Side-chain swaps in a nanobody against a DUF4426 domain

The chemical problem at this site was how to cover greasy and charged side chains that lie close together. The target, a DUF4426 domain-containing protein from Xanthomonadaceae, offers strands that mix leucine and valine with arginine and aspartate, next to a helix and loops of similarly mixed character. Every structure and binding outcome here was computed rather than measured.

Target sequence: MEEATVRSGDVSIRASVVPTASLNPVVASRYGIQSGPGVVLLLVGVRQGEGMQETALPARITATATDLRGTRTRIELREIRTGELVDYAGTVRVTPPETLRFELEAEHAAGAPSGLSFSRDLYP

Starting nanobody (114 residues): QVQLVETGGGLVQPGGSLRLSCTASGFDIEYAIMTWYRQAPGKQRELVAVIYNLLMGANYTDSVRGRFTISRDNTKNMVYLQMNSLKPEDTAVYYCNVDGSDSWGQGTQVTVSS

Modelled complex:
């Protein structure tokens, strides 16, 4: 499972794309998703600091996915809290095989907005 | 069925170290949010540490930050809590769990006493 990441100053954005078929039902319920064919999970975290002092940084995240035909889909993200830790989760449906380009923008209190773009190939 | 078995607790002097282990069955921890909680006598269970599979990150309650480290071994389906610089206030029964589950194991007792 590859994590996409970018660091700008003291802030990093991290994102993972996971086929929901790979999720145990208990875990899928925690993320508030319904698993299904072609449904993939986008999980996003924003962190501040490094090493053992790294902490979660709450953020307002805008996420879009663009397929090979240029169709853009806005991914609605839900906040996932575990104690003081906060991450963001949403889903997008595809018909594999497909390539999606994800574009993320995170607004946070630690400075200028941070952005992350990456692509994922999705197979049946 | 989700099952979690905690081991590795014991009696240790202040400043000492212990490593707790959690064996999970009934699900794969690889795609889970795994947690350690602790409960001191007469107190509510409190979150100590959390680890994510997908973001390779962890977080800790302030009282243990810098002293405790959560980690995992997906091959063995195990989660660990390395506890260094232990203090008497760390005395508690420690539990691991998967976030979102109401099913708890018996826990493992950690006692920090001179």
């Amino acid at each position: 499972m590859e994590e996409a990441t970018v660091r700008s100053g003291d802030v990093s954005i991290r994102a993972s794309v996971v086929p929901t078929a790979s999720l145990n039902p208990v875990v899928a319920s925690r993320y508030g998703i319904q698993s299904g064919p072609g449904v993939v999970l986008l999980l996003v975290g924003v962190r501040q600091g490094e090493g053992m002092q790294e902490t979660a940084l709450p953020a307002r995240i805008t996420a879009t996915a663009t397929d090979l035909r240029g169709t853009r889909t806005r991914i609605e993200l839900r906040e996932i809290r575990t104690g003081e830790l906060v991450d963001y989760a949403g889903t997008v449906r595809v018909t594999p095989p497909e390539t999606l380009r994800f574009e993320l923008e995170a607004e946070h209190a630690a400075g200028a907005p941070s952005g992350l773009s990456f692509s994922r190939d999705l197979y049946p | 069925q989700v099952q979690l078995v905690e081991t590795g607790g014991g009696l240790v002097q202040p400043g000492g170290s212990l490593r707790l282990s959690c064996t999970a069955s009934g699900f794969d921890i690889e795609y889970a949010i795994m947690t350690w909680y602790r409960q001191a006598p007469g107190k509510q269970r409190e979150l100590v540490a959390v680890i994510y599979n997908l973001l390779m990150g962890a977080n800790y309650t302030d009282s243990v930050r810098g002293r405790f480290t959560i980690s995992r071994d997906n091959t063995k389906n195990m989660v660990y809590l390395q506890m260094n610089s232990l203090k008497p206030e760390d005395t508690a029964v420690y539990y691991c769990n998967v976030d979102g589950s109401d099913s708890w194991g018996q826990g493992t007792q950690v006692t920090v006493s001179s």

Residues are numbered sequentially along each chain, without an antibody scheme. At the start, the binder's CDR2 loop lay across the target's strands, while CDR1 and CDR3 reached the helix. Each round changed the running best, initially this starting design, and was compared with it.

Round 1 tried A32M, which was flagged as probably a looser binder than the running best. The binder's Ala32, in CDR1, had only grazed Val27 on the target's helix. With methionine the complex could not be modelled confidently, perhaps because a long side chain had too little room.

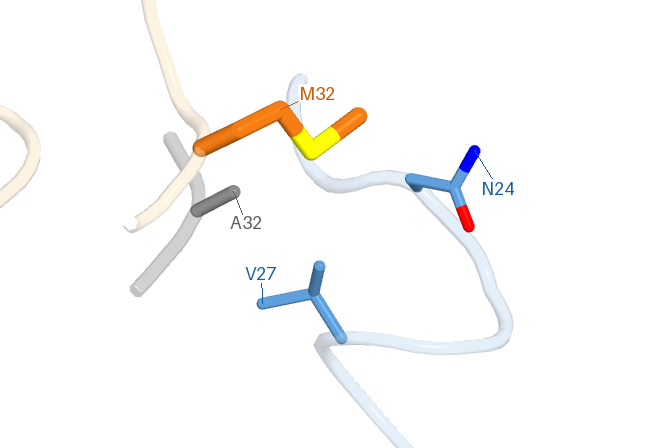
A32M near target Asn24 and Val27, with the old side chain gray, the new one orange and target residues blue. These views use one predicted model apiece and draw its polar contacts as dashes; the discussion ignores those that don't recur across predictions.

With F27N in place in round 2, the binder was predicted to roughly match the running best. Phenylalanine and asparagine at this CDR1 position both rested against the target's loop residue Asn24, so the aromatic ring seemed dispensable. The swap was not kept.

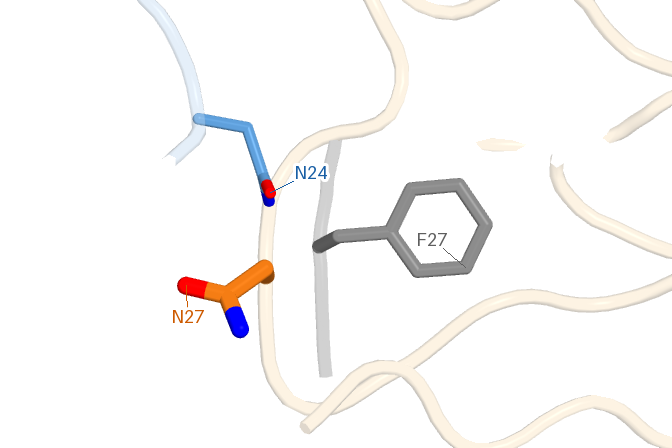
F27N beside target Asn24.

As a variant of the running best, D99N in round 3 was a weaker predicted binder. Asp99 in CDR3 had formed a salt bridge with the target's Arg30 and a hydrogen bond to its Thr82. Asparagine, similar in shape but neutral, gave no reliable pose, which suggested that the charge mattered.

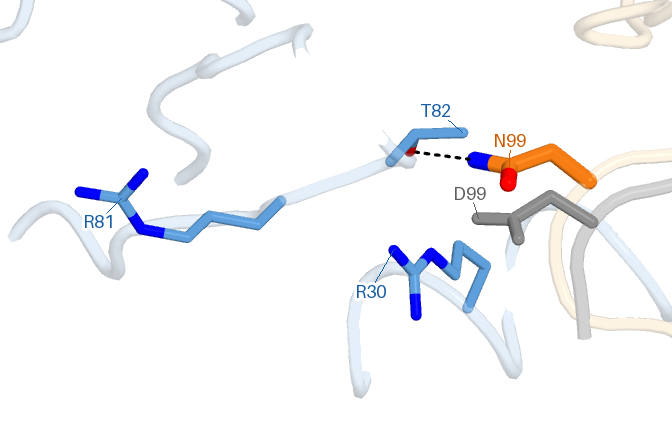
D99N with target Arg30, Arg81 and Thr82.

Round 4 modelled V50D, which appeared to impair binding. Val50 in CDR2 had packed against the target's Thr82 and Leu85, and the variant had no dependable placement. A carboxylate in that snug, partly greasy spot would probably lose water without gaining a countercharge.

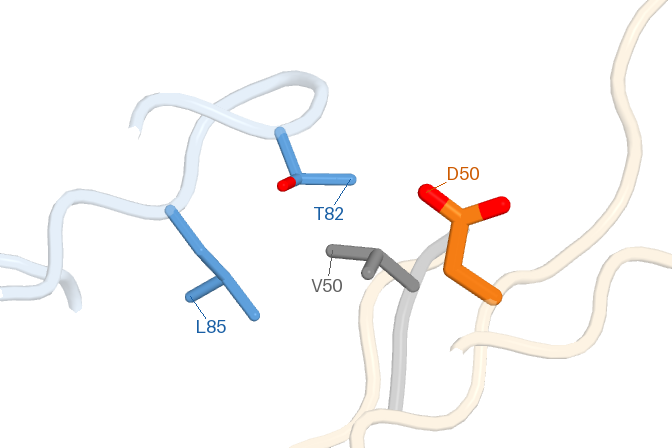
V50D facing target Thr82 and Leu85.

G57E, in round 5, was flagged as likely to bind more loosely. Gly57 in CDR2 had just brushed the target's Arg14. Although an acid might be expected to pair with that arginine, no confident complex emerged, and glutamate may have been too large for the position.

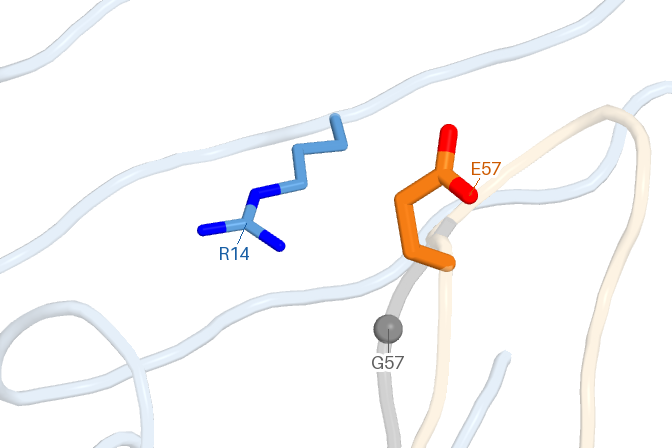
G57E near target Arg14.

With G100L in round 6, the binder was predicted to underperform the running best. Gly100 in CDR3 had sat at the fringe of the target's Arg30, and the leucine variant's pose was uncertain. Added bulk or lost flexibility may have disturbed the neighbouring Asp99 salt bridge.

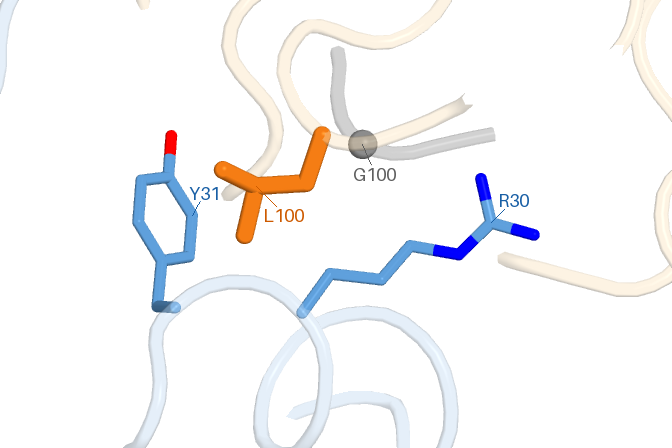
G100L near target Arg30 and Tyr31.

In round 7, M56G made a stronger predicted binder than the running best. Met56 in CDR2 had only skimmed the target's Glu3, and glycine only skimmed its Arg47. These contacts did not explain the gain, though glycine may have let the loop settle more comfortably. The swap was carried forward.

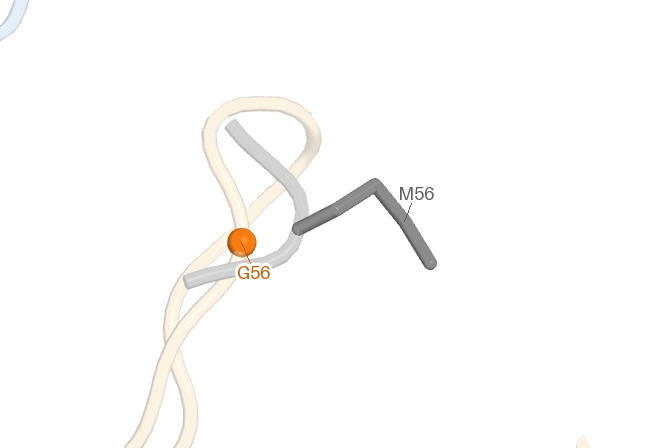
M56G, with no target residue close enough to be drawn.

Round 8 modelled E30D with L55G, and the pair appeared to weaken binding. Glu30 in CDR1 had made no lasting contact. Leu55 in CDR2 had packed against the target's Arg14, Ala15, Leu43, Val44 and Asp87, with a backbone hydrogen bond to Arg14. The variant could not be placed reliably. Leaving that patch uncovered was a plausible cause, but neither swap was tested alone.

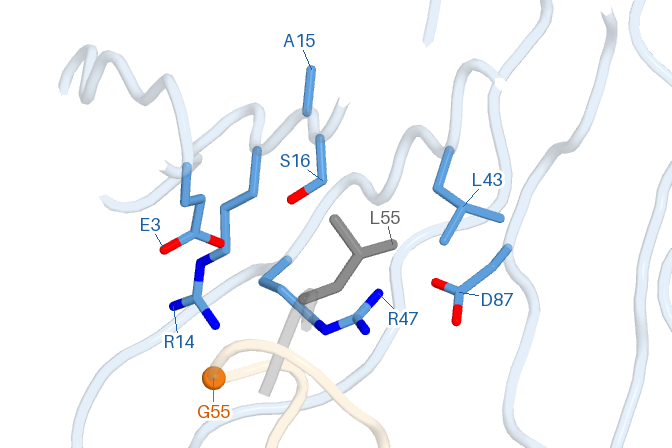
L55G, laid onto the earlier design's pose, near target Arg14, Ala15, Leu43 and Asp87.

Round 9 flagged N53P as a probably looser binder. Asn53 in CDR2 had hydrogen-bonded to the target's Tyr31, and the proline variant yielded no trustworthy pose. Proline gives up that bond and constrains the backbone, which this version of the loop may not have accommodated.

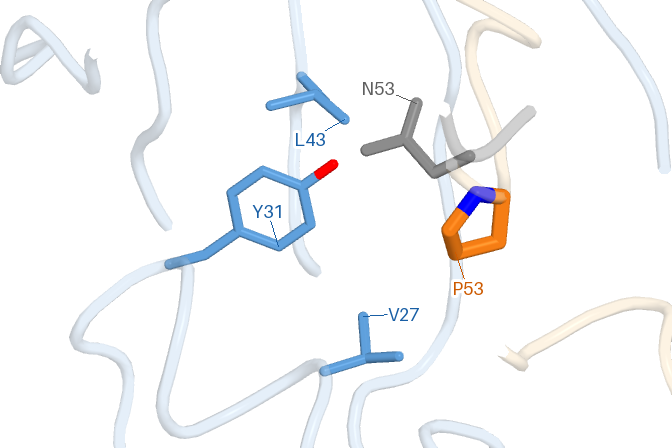
N53P near target Val27, Tyr31 and Leu43.

With Y52M in round 10, the binder was predicted to outbind the running best by a wide margin. In the running best, Tyr52 of CDR2 had packed against the target's Leu85, whereas methionine reached both Leu85 and Asp87. A slimmer, flexible side chain probably fitted this strand better than a rigid ring. The swap was kept.

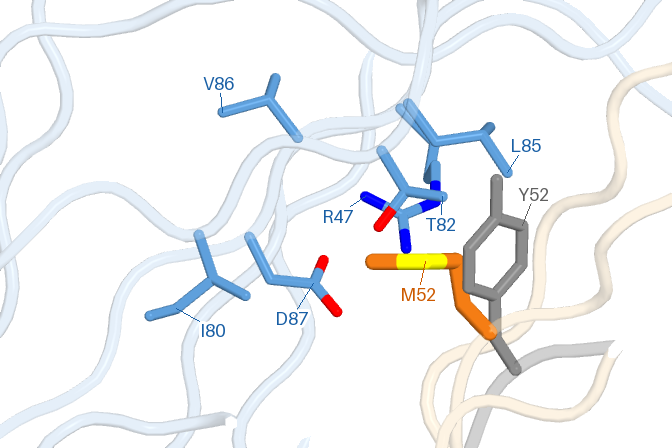
Y52M beside target Leu85 and Asp87.

As a variant of the new running best, A32L in round 11 was a far weaker predicted binder. The binder's Ala32 had lightly touched the target's Val27 and Tyr31. Leucine, like methionine before it, left the pose unresolved, again suggesting little room beside the helix.

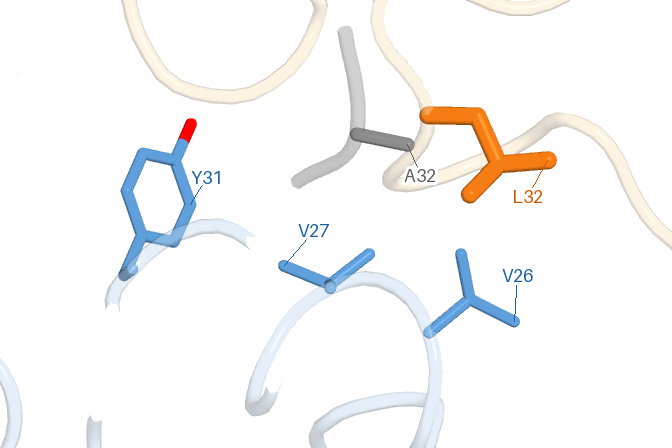
A32L near target Val26, Val27 and Tyr31.

Round 12 modelled L54P with G57E, which appeared to impair binding severely. Leu54 in CDR2 had packed against the target's Ser16 and Leu43, while Gly57 grazed its Arg47, Glu54 and Leu85. No convincing complex was found. Glutamate had already fared poorly alone, so proline's share of the loss remained unknown.

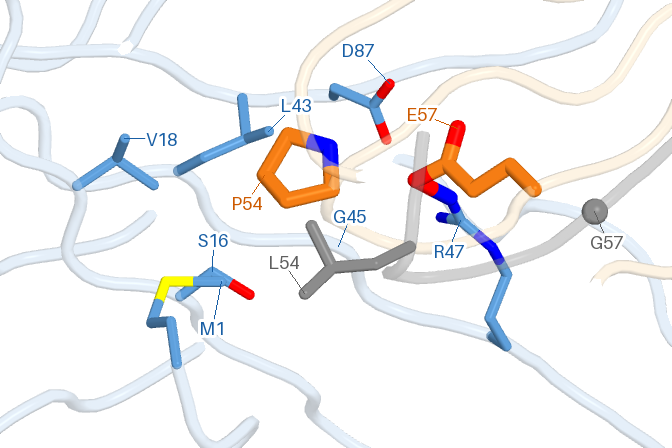
L54P and G57E with target Ser16, Leu43, Arg47 and Asp87.

M52S with G57S, in round 13, was flagged as probably tighter than the running best. The binder's Ser52 kept methionine's contact with the target's Leu85 and hydrogen-bonded to Arg47 and Asp87. Ser57 turned glycine's glancing contacts into hydrogen bonds with the target's Arg47 and Glu54, although the binder's Ile33 lost its packing on the target's Tyr31. Small hydroxyls, able to donate and accept hydrogen bonds, seemed to suit these mixed charges. Both swaps were carried forward, with the credit shared.

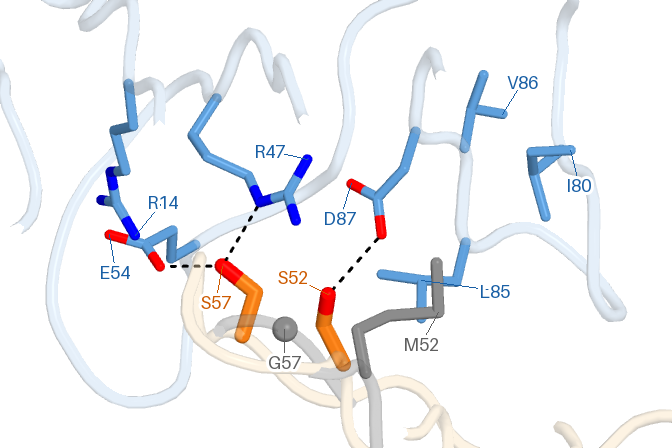
M52S and G57S among target Arg47, Glu54, Leu85 and Asp87.

With N53P and L55G in place in round 14, the binder was predicted to outbind the running best. Pro53 gave up asparagine's hydrogen bond to the target's Tyr31 and touched the surface only lightly. Gly55 shed leucine's packing, and its backbone bonded to the target's Glu3 instead of Arg14. The binder's Leu54 took over the vacated patch, gaining contact with Arg14, Ala15 and Leu43. Meanwhile the binder's Tyr31 left the target's Ser22, and Gly56 lost a backbone bond to Arg47.

Both swaps were kept, though each had appeared in a losing variant. Rigid proline and flexible glycine may together have reshaped the loop so that Leu54 could do Leu55's job, and the newly added serines may also have helped.

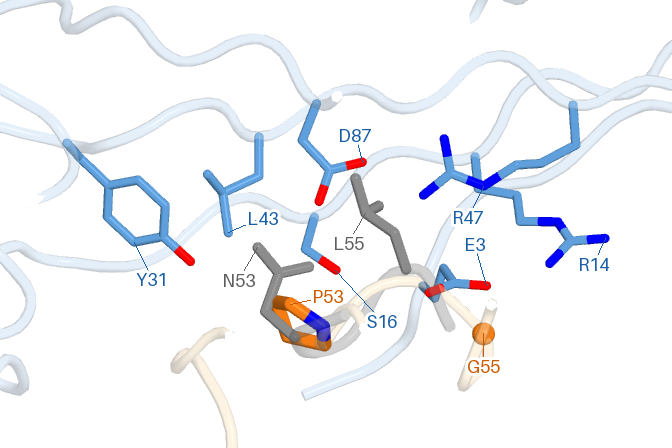
N53P and L55G with target Glu3, Arg14, Tyr31 and Leu43.

In round 15, L54A with G55L gave a weaker predicted binder. The binder's Leu54 had covered the target's Arg14, Ala15, Ser16, Leu43, Val44 and Asp87, whereas alanine merely brushed Glu3 and Ser16. The restored Leu55 kept the backbone bond to Glu3 but packed only against Glu3 and Arg14. The binder's Ser52 also lost its bond to Arg47. New contacts from binder Glu30 to target Met1, and from binder Ile33 to target Thr82, apparently could not make up for the uncovered hydrophobic patch.

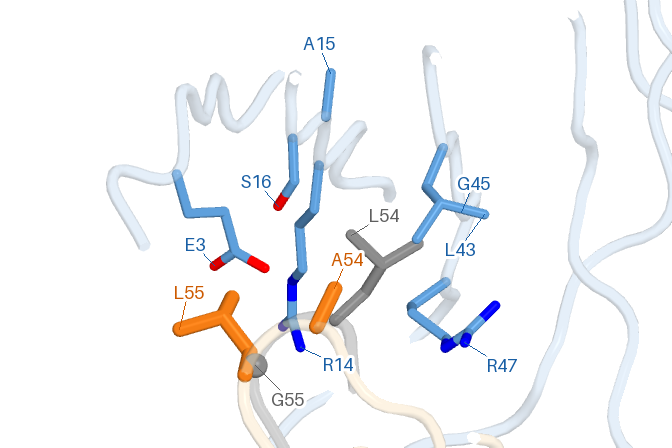
L54A and G55L with target Glu3, Arg14, Ser16 and Leu43.

Round 16 modelled F27I with S52Y, which appeared to reduce binding. Isoleucine rested on the target's Asn24 as phenylalanine had. The binder's Tyr52 traded serine's bonds to Arg47 and Asp87 for wider packing and hydrogen bonds to the target backbone at Ile80, Thr82 and Leu85. The Glu30 and Ile33 contacts of the previous variant reappeared, while binder Asn59 left target Glu84. Earlier results at both positions made tyrosine the likelier cause, though it was not isolated here. Its broader contact did not bring a better prediction.

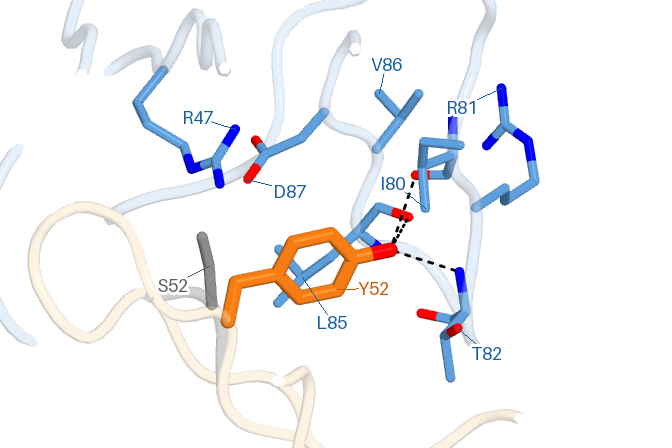
S52Y with target Arg47, Thr82, Leu85 and Asp87.

The best design overall came from round 14 and carried Y52S, N53P, L55G, M56G and G57S, all in CDR2. It was predicted to bind far better than the start, with a confidently modelled interface.

Final nanobody: QVQLVETGGGLVQPGGSLRLSCTASGFDIEYAIMTWYRQAPGKQRELVAVISPLGGSANYTDSVRGRFTISRDNTKNMVYLQMNSLKPEDTAVYYCNVDGSDSWGQGTQVTVSS

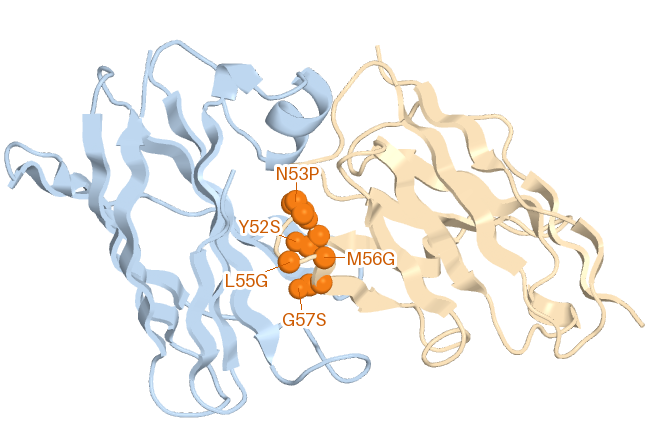
The final complex, with the target pale blue, the binder pale orange and the side chains that differ from the start as orange spheres.

For this target, the predictions favored a compact CDR2 with a leucine covering the strand patch around target Ala15, Leu43 and Val44, best placed at binder position 54 alongside Pro53, Gly55 and Gly56. They favored small hydroxyls at binder positions 52 and 57, bonding in the final model to target Arg47 and Asp87 and to Arg14 and Arg47, respectively. They also favored hydrophobic Val50 against target Thr82 and Leu85, and a negative charge at binder position 99 for target Arg30. Binder position 27 seemed tolerant. The predictions argued against bulk at binder positions 32 and 100, an acid at 50 or 57, tyrosine at 52, and removing a leucine from the strand patch unless another takes its place.